# Fitting a minibinder to the surface of TusD

The surface covered by this binder is mostly helical, with a few strand and loop residues alongside. It combines a patch of leucines and aromatic rings with polar side chains and positively charged arginines. It belongs to TusD, a sulfurtransferase complex subunit from Alteromonas.

Target sequence: MASYSILITSAPSTSDSAYQATEFCRELIQTNHTVDQIFFYQDGVYHANCLMTSPSDERNSYQAWTKLAEDFAVPLIVCATAAIRRGILSKQEAASLDESSYNLKAPFTDTGLGEFFTLLHQSDNLVQF

Starting minibinder, 65 residues: DIEDIVEAIKFLFESGDEGSFRKAWEILKQVDQDDRFEILQALAEILEDDEDMFATILKLFKSLQ

This is the structural model for those sequences.
């Protein structure tokens, strides 16, 4: 039994990272391992954009993440600074910028990069997608 | 003082040359293990806008495990 931090830095539009990472996390949980965090940084923050849709709709990266969190309550944590830079705003961040629209919603939360390293210090393993 | 060490390493990382990175590594190796992670966490918060520096901070974190 081991614990894992998962780091997502690749965008959903340029890789299969959502499918690879969610399947990896399901396998870990089904084999009695734990996932301490799934942290989205750099271009990975685009995974949290609730407005992203798939033209084909057979596979939707956003839905893959929300399904994982619904099934297993795994923390989906977005770096706030990286997200804001890329136009991914929580309700709180949008309000602080006098914006009425936001696109970062539950089950995703946002925090600082320091929290990533705090949780990583508590994890046995790090896997990056 | 941890805060002073954080500022010194931040300055060395901003220089960007191999000698500065080696010096930052030597400073971190002389610090107690728990303080090392606190220093790296603080660096991550200070430098989170500098996405190019993230790979260096992560490599240091993994090397000090």
């Amino acid at each position: 039994m081991a614990s894992y931090s998962i780091l997502i830095t690749s965008a959903p539009s340029t890789s299969d990272s959502a499918y690879q990472a969610t399947e990896f996390c399901r396998e870990l949980i089904q084999t009695n391992h734990t996932v301490d965090q799934i942290f989205f940084y750099q271009d990975g923050v685009y995974h949290a954009n609730c407005l992203m849709t798939s033209p084909s709709d057979e596979r939707n990266s956003y839905q893959a993440w929300t399904k994982l969190a619904e099934d297993f309550a795994v923390p989906l944590i977005v770096c706030a600074t990286a997200a804001i830079r890329r136009g991914i705003l929580s309700k709180q961040e949008a309000a602080s910028l006098d914006e009425s629209s936001y696109n970062l919603k539950a089950p995703f939360t946002d925090t600082g990069l320091g929290e990533f390293f705090t949780l990583l210090h508590q994890s046995d393993n790090l896997v990056q997608f | 003082d941890i805060e002073d060490i954080v500022e010194a390493i931040k300055f060395l990382f901003e220089s960007g040359d191999e000698g500065s990175f080696r010096k930052a590594w030597e400073i971190l190796k002389q610090v107690d293990q728990d303080d090392r992670f606190e220093i790296l966490q603080a660096l991550a918060e200070i430098l989170e806008d500098d996405e190019d520096m993230f790979a260096t901070i992560l490599k240091l974190f993994k090397s000090l495990q």

Each design below was made by substitution in the template, meaning the best design so far, and was compared with it. All structures, and all verdicts on whether binding rose, fell or held steady, were computed rather than measured.

## 1. Q41->N

With Q41->N, predicted binding was reduced. In helix 3 of the binder, Q41 had rested against target G114 and hydrogen-bonded to T118. Asparagine has the same amide on a shorter stem and may not have reached as far, but the variant could not be placed reliably on the target.

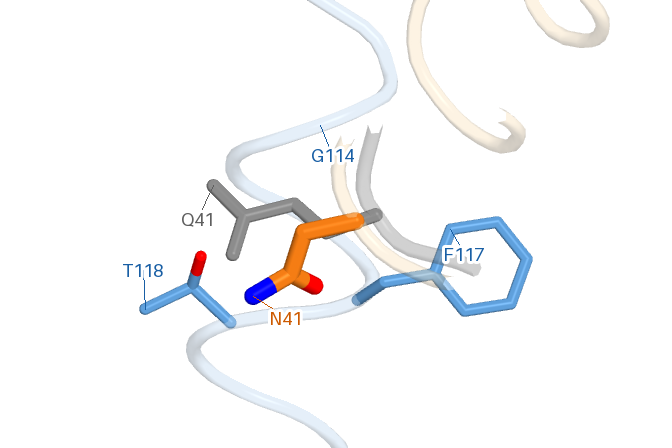
Q41->N laid onto the earlier pose, with the old side chain gray, the new one orange and target G114, F117 and T118 blue. The close-ups each come from a single predicted structure, whose polar contacts are dashed; the description keeps to bonds found in a majority of the models.

## 2. F54->L

The F54->L design came out behind in the prediction. F54, in binder helix 4, had nestled among target L7, Y41, L113, F116 and F117. No dependable pose emerged with leucine, which is still hydrophobic but may be too small to span that patch.

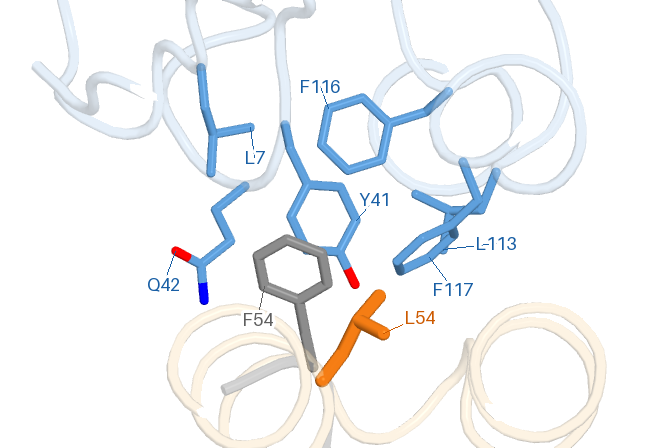
F54->L beside target L7, Y41, Q42, L113, F116 and F117.

## 3. I57->L

Predicted binding was greatly improved by I57->L, and this design became the template. Both side chains lay against target F117 from helix 4. Elsewhere, binder D49 gained contact with target T81, while binder E45 drew back from target G114. Leucine branches farther from the backbone and generally suits a helix better, which may have helped. The contacts alone did not explain so large a gain.

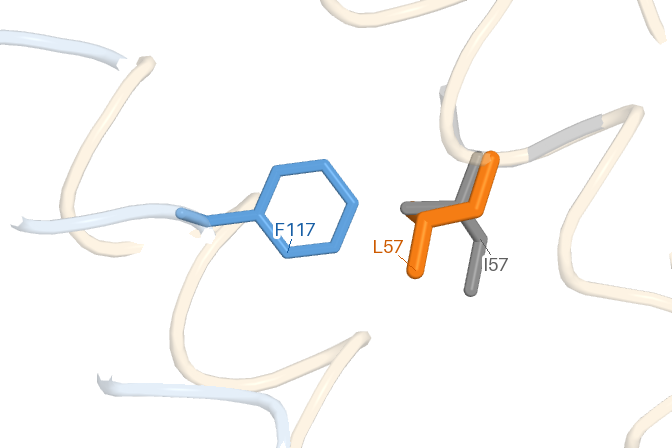
I57->L next to target F117.

## 4. F54->V

F54->V scored far below the template. Valine still touched target Y41 and L113, but no longer reached L7, F116 or F117. Binder E48 and D49 also lost hydrogen bonds, and new contacts such as binder L40 with target F117 did not compensate. As with leucine, the likely problem was too little side chain for a broad hydrophobic surface.

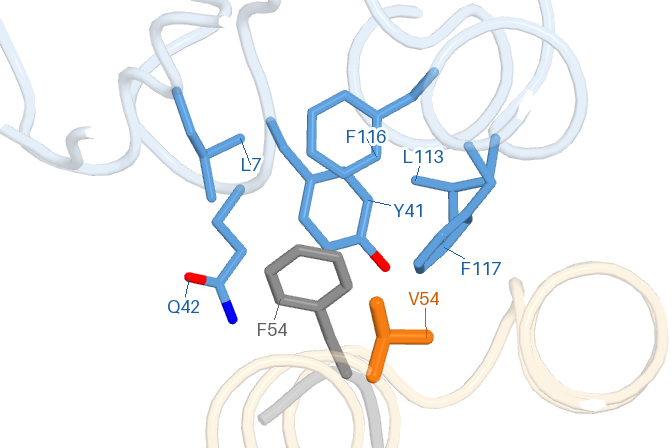
F54->V with target L7, Y41, Q42, L113, F116 and F117.

## 5. F37->E

Predicted affinity was much lower with F37->E. The phenyl ring in helix 3 had leaned on target H121, whereas glutamate only grazed H121 and T118. Farther away, binder D49 and E51 lost backbone hydrogen bonds with target R85 and Q42, respectively. Giving up the ring may have loosened the fit well beyond this position.

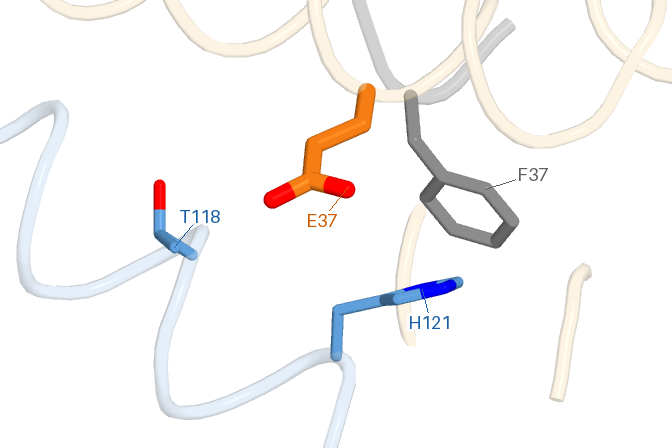
F37->E near target T118 and H121.

## 6. E48->R

The E48->R design was expected to be a much weaker binder. From helix 3, E48 had hydrogen-bonded to target T81 and the backbone of L113, while sitting snugly against both. Arginine kept a backbone hydrogen bond with target Y41 and still touched T81, but lost the other interactions. Its longer, positive side chain donates hydrogen bonds, probably a poor match for a site suited to an acceptor.

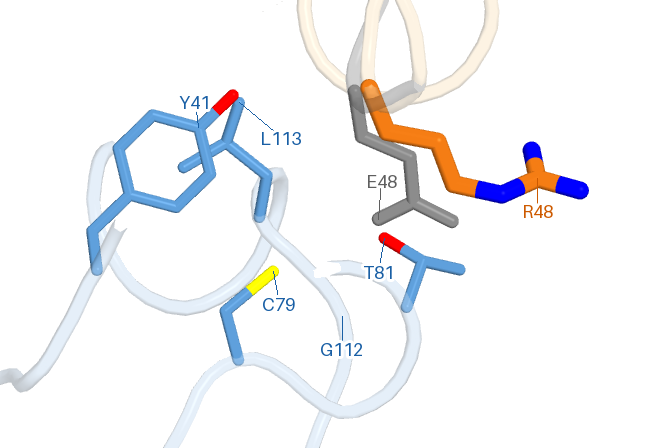
E48->R among target Y41, C79, T81, G112 and L113.

## 7. F37->K

F37->K lowered predicted affinity. Lysine maintained the contact with target H121, so the contacts offered no clear explanation. A flexible chain may simply make a poorer partner for histidine than a flat ring does.

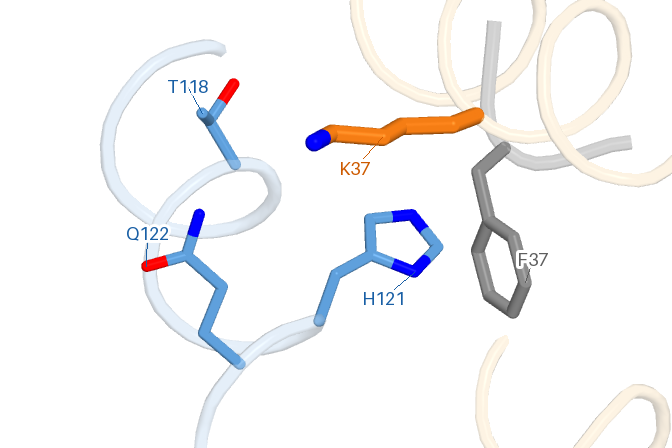
F37->K alongside target T118, H121 and Q122.

## 8. E48->Y

E48->Y fell far behind in the prediction. The variant had no trustworthy pose, leaving its contacts unknown. As with arginine, a bulky replacement was probably unable to reproduce glutamate's hydrogen bonds to target T81 and the L113 backbone.

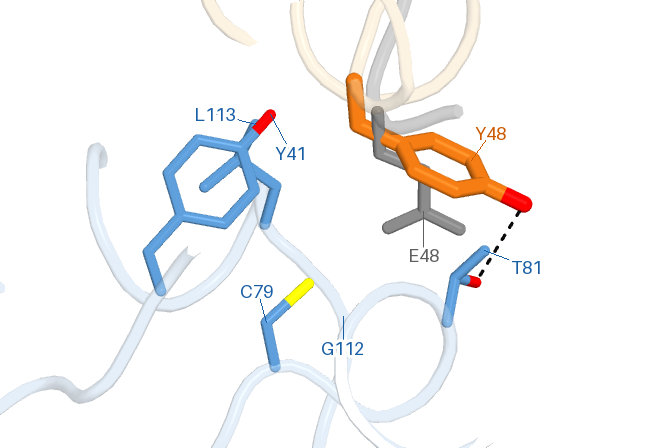
E48->Y with target Y41, C79, T81, G112 and L113.

## 9. L47->V

The L47->V design scored below the template. This helix 3 position was marginal to the interface: leucine brushed target Y41, and valine brushed Y41 and L113. Binder Q41 and E48 gained contacts, while binder D49 lost its contact with target T81. Those mixed changes gave no clear cause, though valine's lower preference for helices may have contributed.

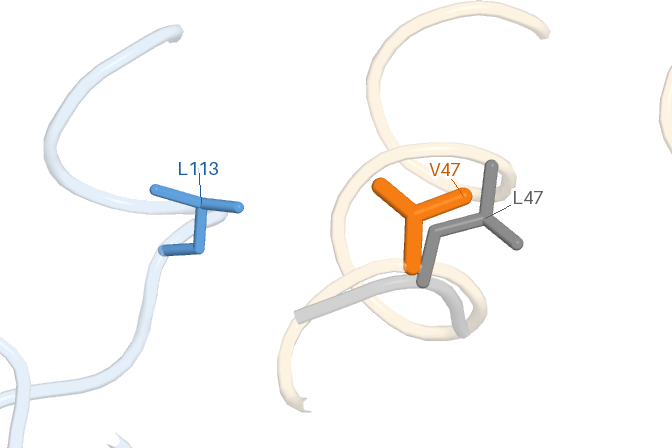
L47->V near target L113.

## 10. F61->V

Predicted binding was sharply reduced by F61->V. The ring in helix 4 had reached across target F117, L120 and H121, and valine retained only F117. Binder L58 and K62 picked up contacts nearby, but these apparently could not replace the coverage of a large aromatic side chain.

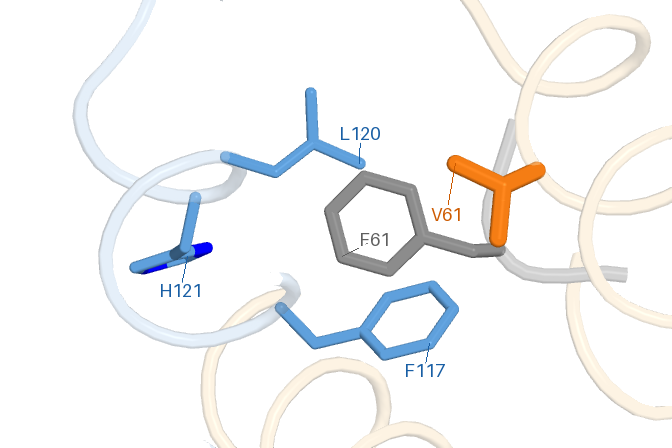
F61->V facing target F117, L120 and H121.

## 11. E51->T

With E51->T, predicted affinity was far lower. E51, in helix 4, had formed salt bridges with target R85 and R86, lain against Y41 and Q42, and made a backbone hydrogen bond with Q42. The variant's placement was uncertain, but a short, neutral threonine cannot supply those salt bridges, a plausible reason for the drop.

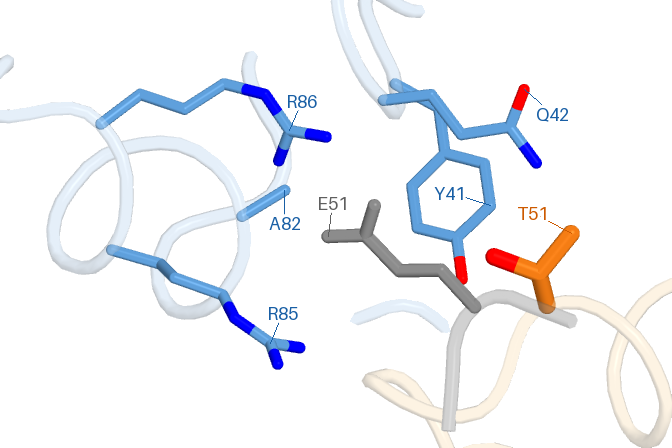
E51->T amid target Y41, Q42, A82, R85 and R86.

## 12. E51->L

E51->L also scored far below the template, and again no reliable pose was found. Leucine offers more nonpolar bulk than threonine, but no charge to pair with target R85 and R86. Together, the two substitutions suggested that glutamate's negative charge mattered here.

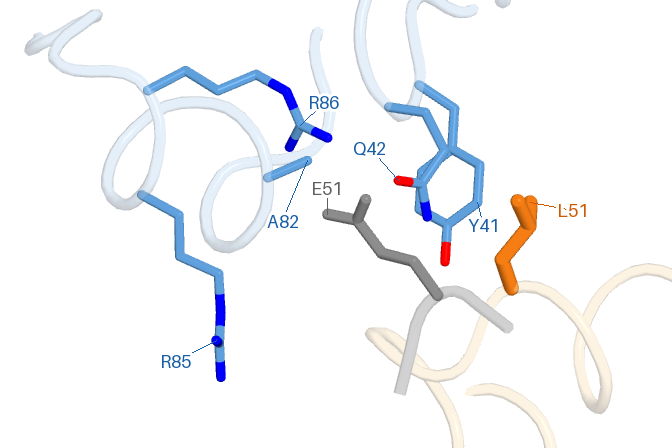
E51->L beside target Y41, Q42, A82, R85 and R86.

## 13. E26->A/F54->P

The E26->A/F54->P design was expected to bind much more weakly. Binder E26, in helix 2, had made no lasting contact with the target, and the variant's pose was unresolved. Proline was the likelier cause, since it removes the F54 ring and tends to disrupt helices, but neither substitution was tested alone.

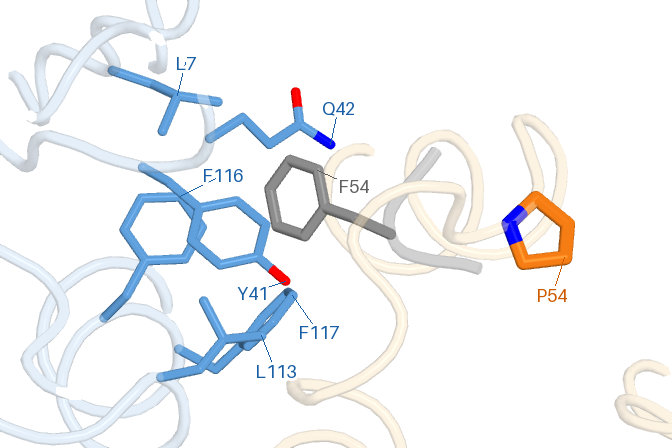
F54->P laid onto the earlier pose, with target L7, Y41, Q42, L113, F116 and F117.

## 14. E45->D

E45->D came out ahead in the prediction and joined L57 in the template. Glutamate in helix 3 had only skimmed target G114, whereas aspartate hydrogen-bonded to the backbone of L113 and G114. The charge stayed the same, so the benefit probably came from a shorter side chain placing its carboxylate where the backbone could meet it.

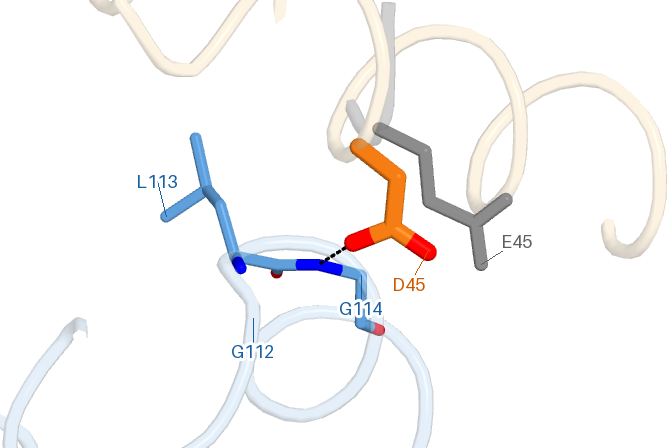
E45->D next to target G112, L113 and G114.

## 15. F37->E/A44->G

Predicted binding was greatly reduced with F37->E/A44->G. In helix 3, A44 had fitted against target L113 and F117, but glycine scarcely met L113 and G114. Binder position 37 lost target H121 and only grazed T118. The binder shifted, and its Q41 and D45 lost their hydrogen bonds to the target. This design alone could not separate the effects of the two substitutions.

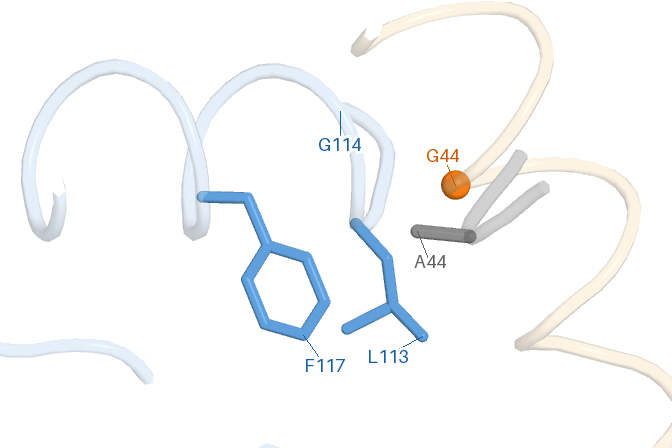
The A44->G substitution of this pair, with target L113, G114 and F117.

## 16. A44->G

On its own, A44->G scored far below the template. The close fit against target L113 and F117 again disappeared and the pose moved, separating binder F37 from target H121 and breaking hydrogen bonds made by binder Q41 and D45. Alanine's methyl group probably helped seat the helix, and glycine's flexibility may have added to the cost.

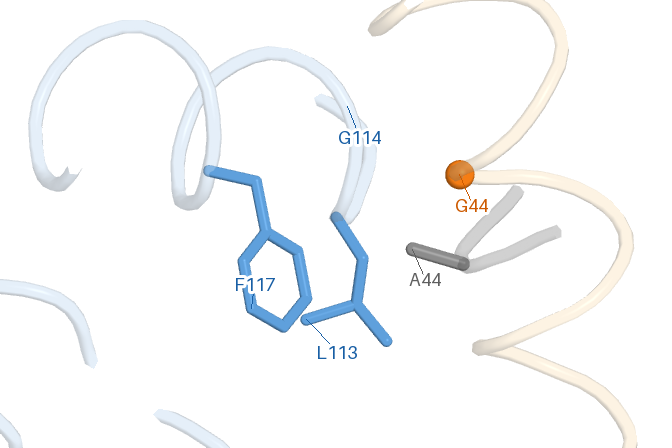
A44->G near target L113, G114 and F117.

## 17. F37->E

F37->E, now made in the template carrying D45, again gave much lower predicted affinity. The variant could not be positioned with confidence. Losing the ring against target H121 was a plausible cause, as in design 5.

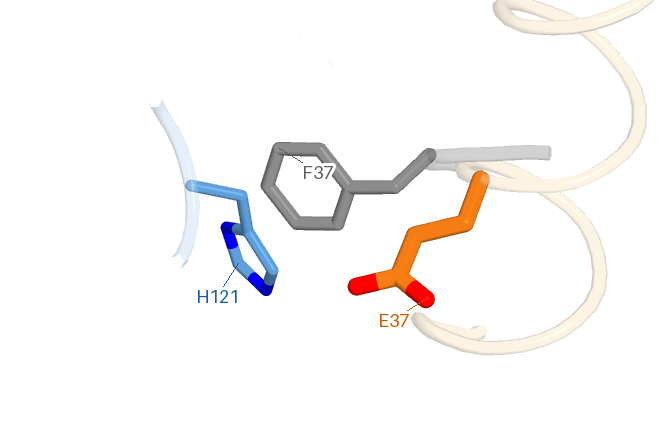
F37->E laid onto the earlier pose, beside target H121.

## 18. F37->E/Q41->V

The F37->E/Q41->V design was expected to be a stronger binder, and it became the template. Binder Q41 had hydrogen-bonded to target T118, while valine instead pressed against G114 and T118. Binder E37 now rested on target H121, as phenylalanine had.

Only V41 distinguished this design from design 17, so it accounted for the turnaround when E37 was present. A compact nonpolar side chain may fit well over the target's glycine, seating the helix so that E37 can reach the histidine. Valine was never tried with F37, so whether glutamate added anything remained unknown.

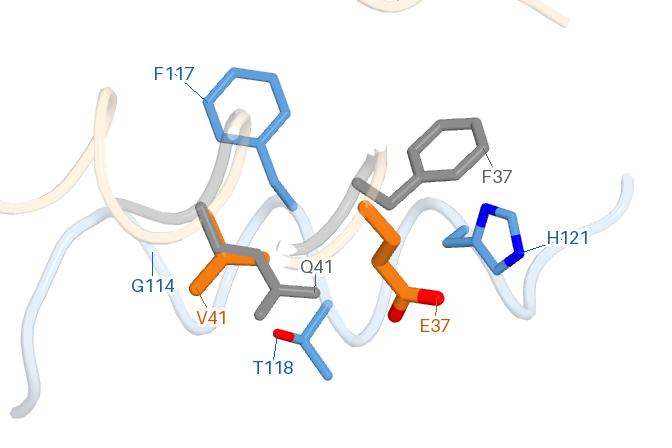
F37->E/Q41->V with target G114, F117, T118 and H121.

## 19. L64->A

L64->A came out far behind in the prediction. Neither residue, near the end of helix 4, made sustained contact with the target. Even so, binder V41 and D45 lost interactions with target G114, and binder A44 lost target F117, while other contacts appeared. The effect was presumably indirect, perhaps because leucine helped hold the binder's own helices in position.

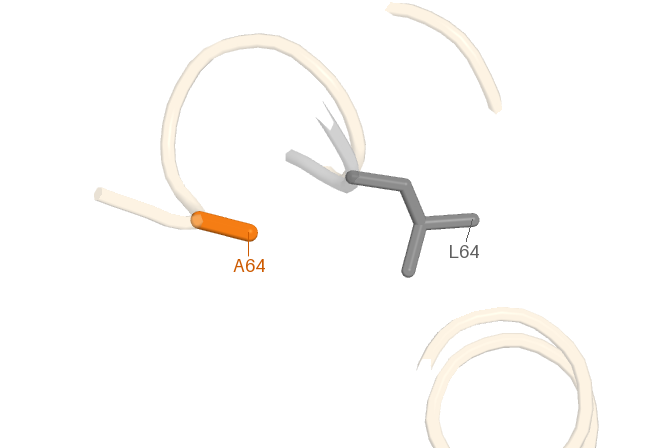
L64->A with the old binder laid onto the new pose and no target residue close enough to draw.

## What the predictions favor on TusD

The best overall was design 18, which carried F37->E/Q41->V/E45->D/I57->L. Its predicted binding was greatly improved over the start, and its interface was modelled with confidence.

Final sequence: DIEDIVEAIKFLFESGDEGSFRKAWEILKQVDQDDREEILVALADILEDDEDMFATLLKLFKSLQ

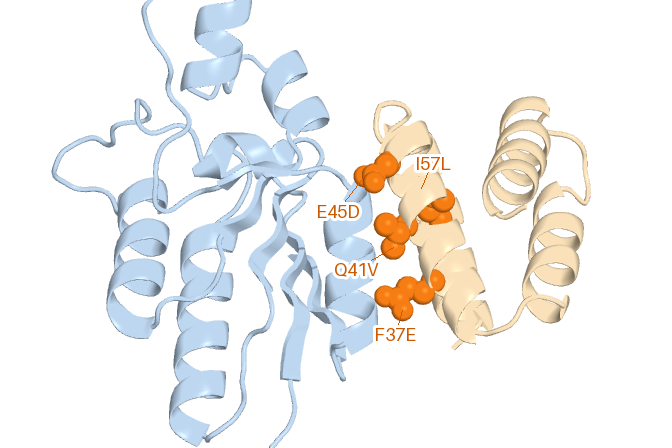
The whole final complex, with the target pale blue, the binder pale orange and the side chains that differ from the start as orange spheres.

The predictions favored large aromatic side chains at binder positions 54 and 61, covering the hydrophobic surface around target F117. Leucine was preferred to isoleucine at binder position 57, and the small methyl group of binder A44 was worth keeping against target L113 and F117.

Beside that patch, they favored well-placed acidic residues on the binder: D45 for the backbone of target L113 and G114, E48 for target T81 and the L113 backbone, and E51 for target R85 and R86. Binder positions 37 and 41 were best considered together. With Q41, phenylalanine at 37 outscored both lysine and glutamate, and E37 came out ahead only alongside V41.

The changes to avoid, by these predictions, were shrinking the binder's rings at 54 and 61, replacing its acids at 48 and 51, and introducing asparagine at 41, glycine at 44 or valine at 47. They also favored keeping binder L64, even though it had no lasting contact with TusD.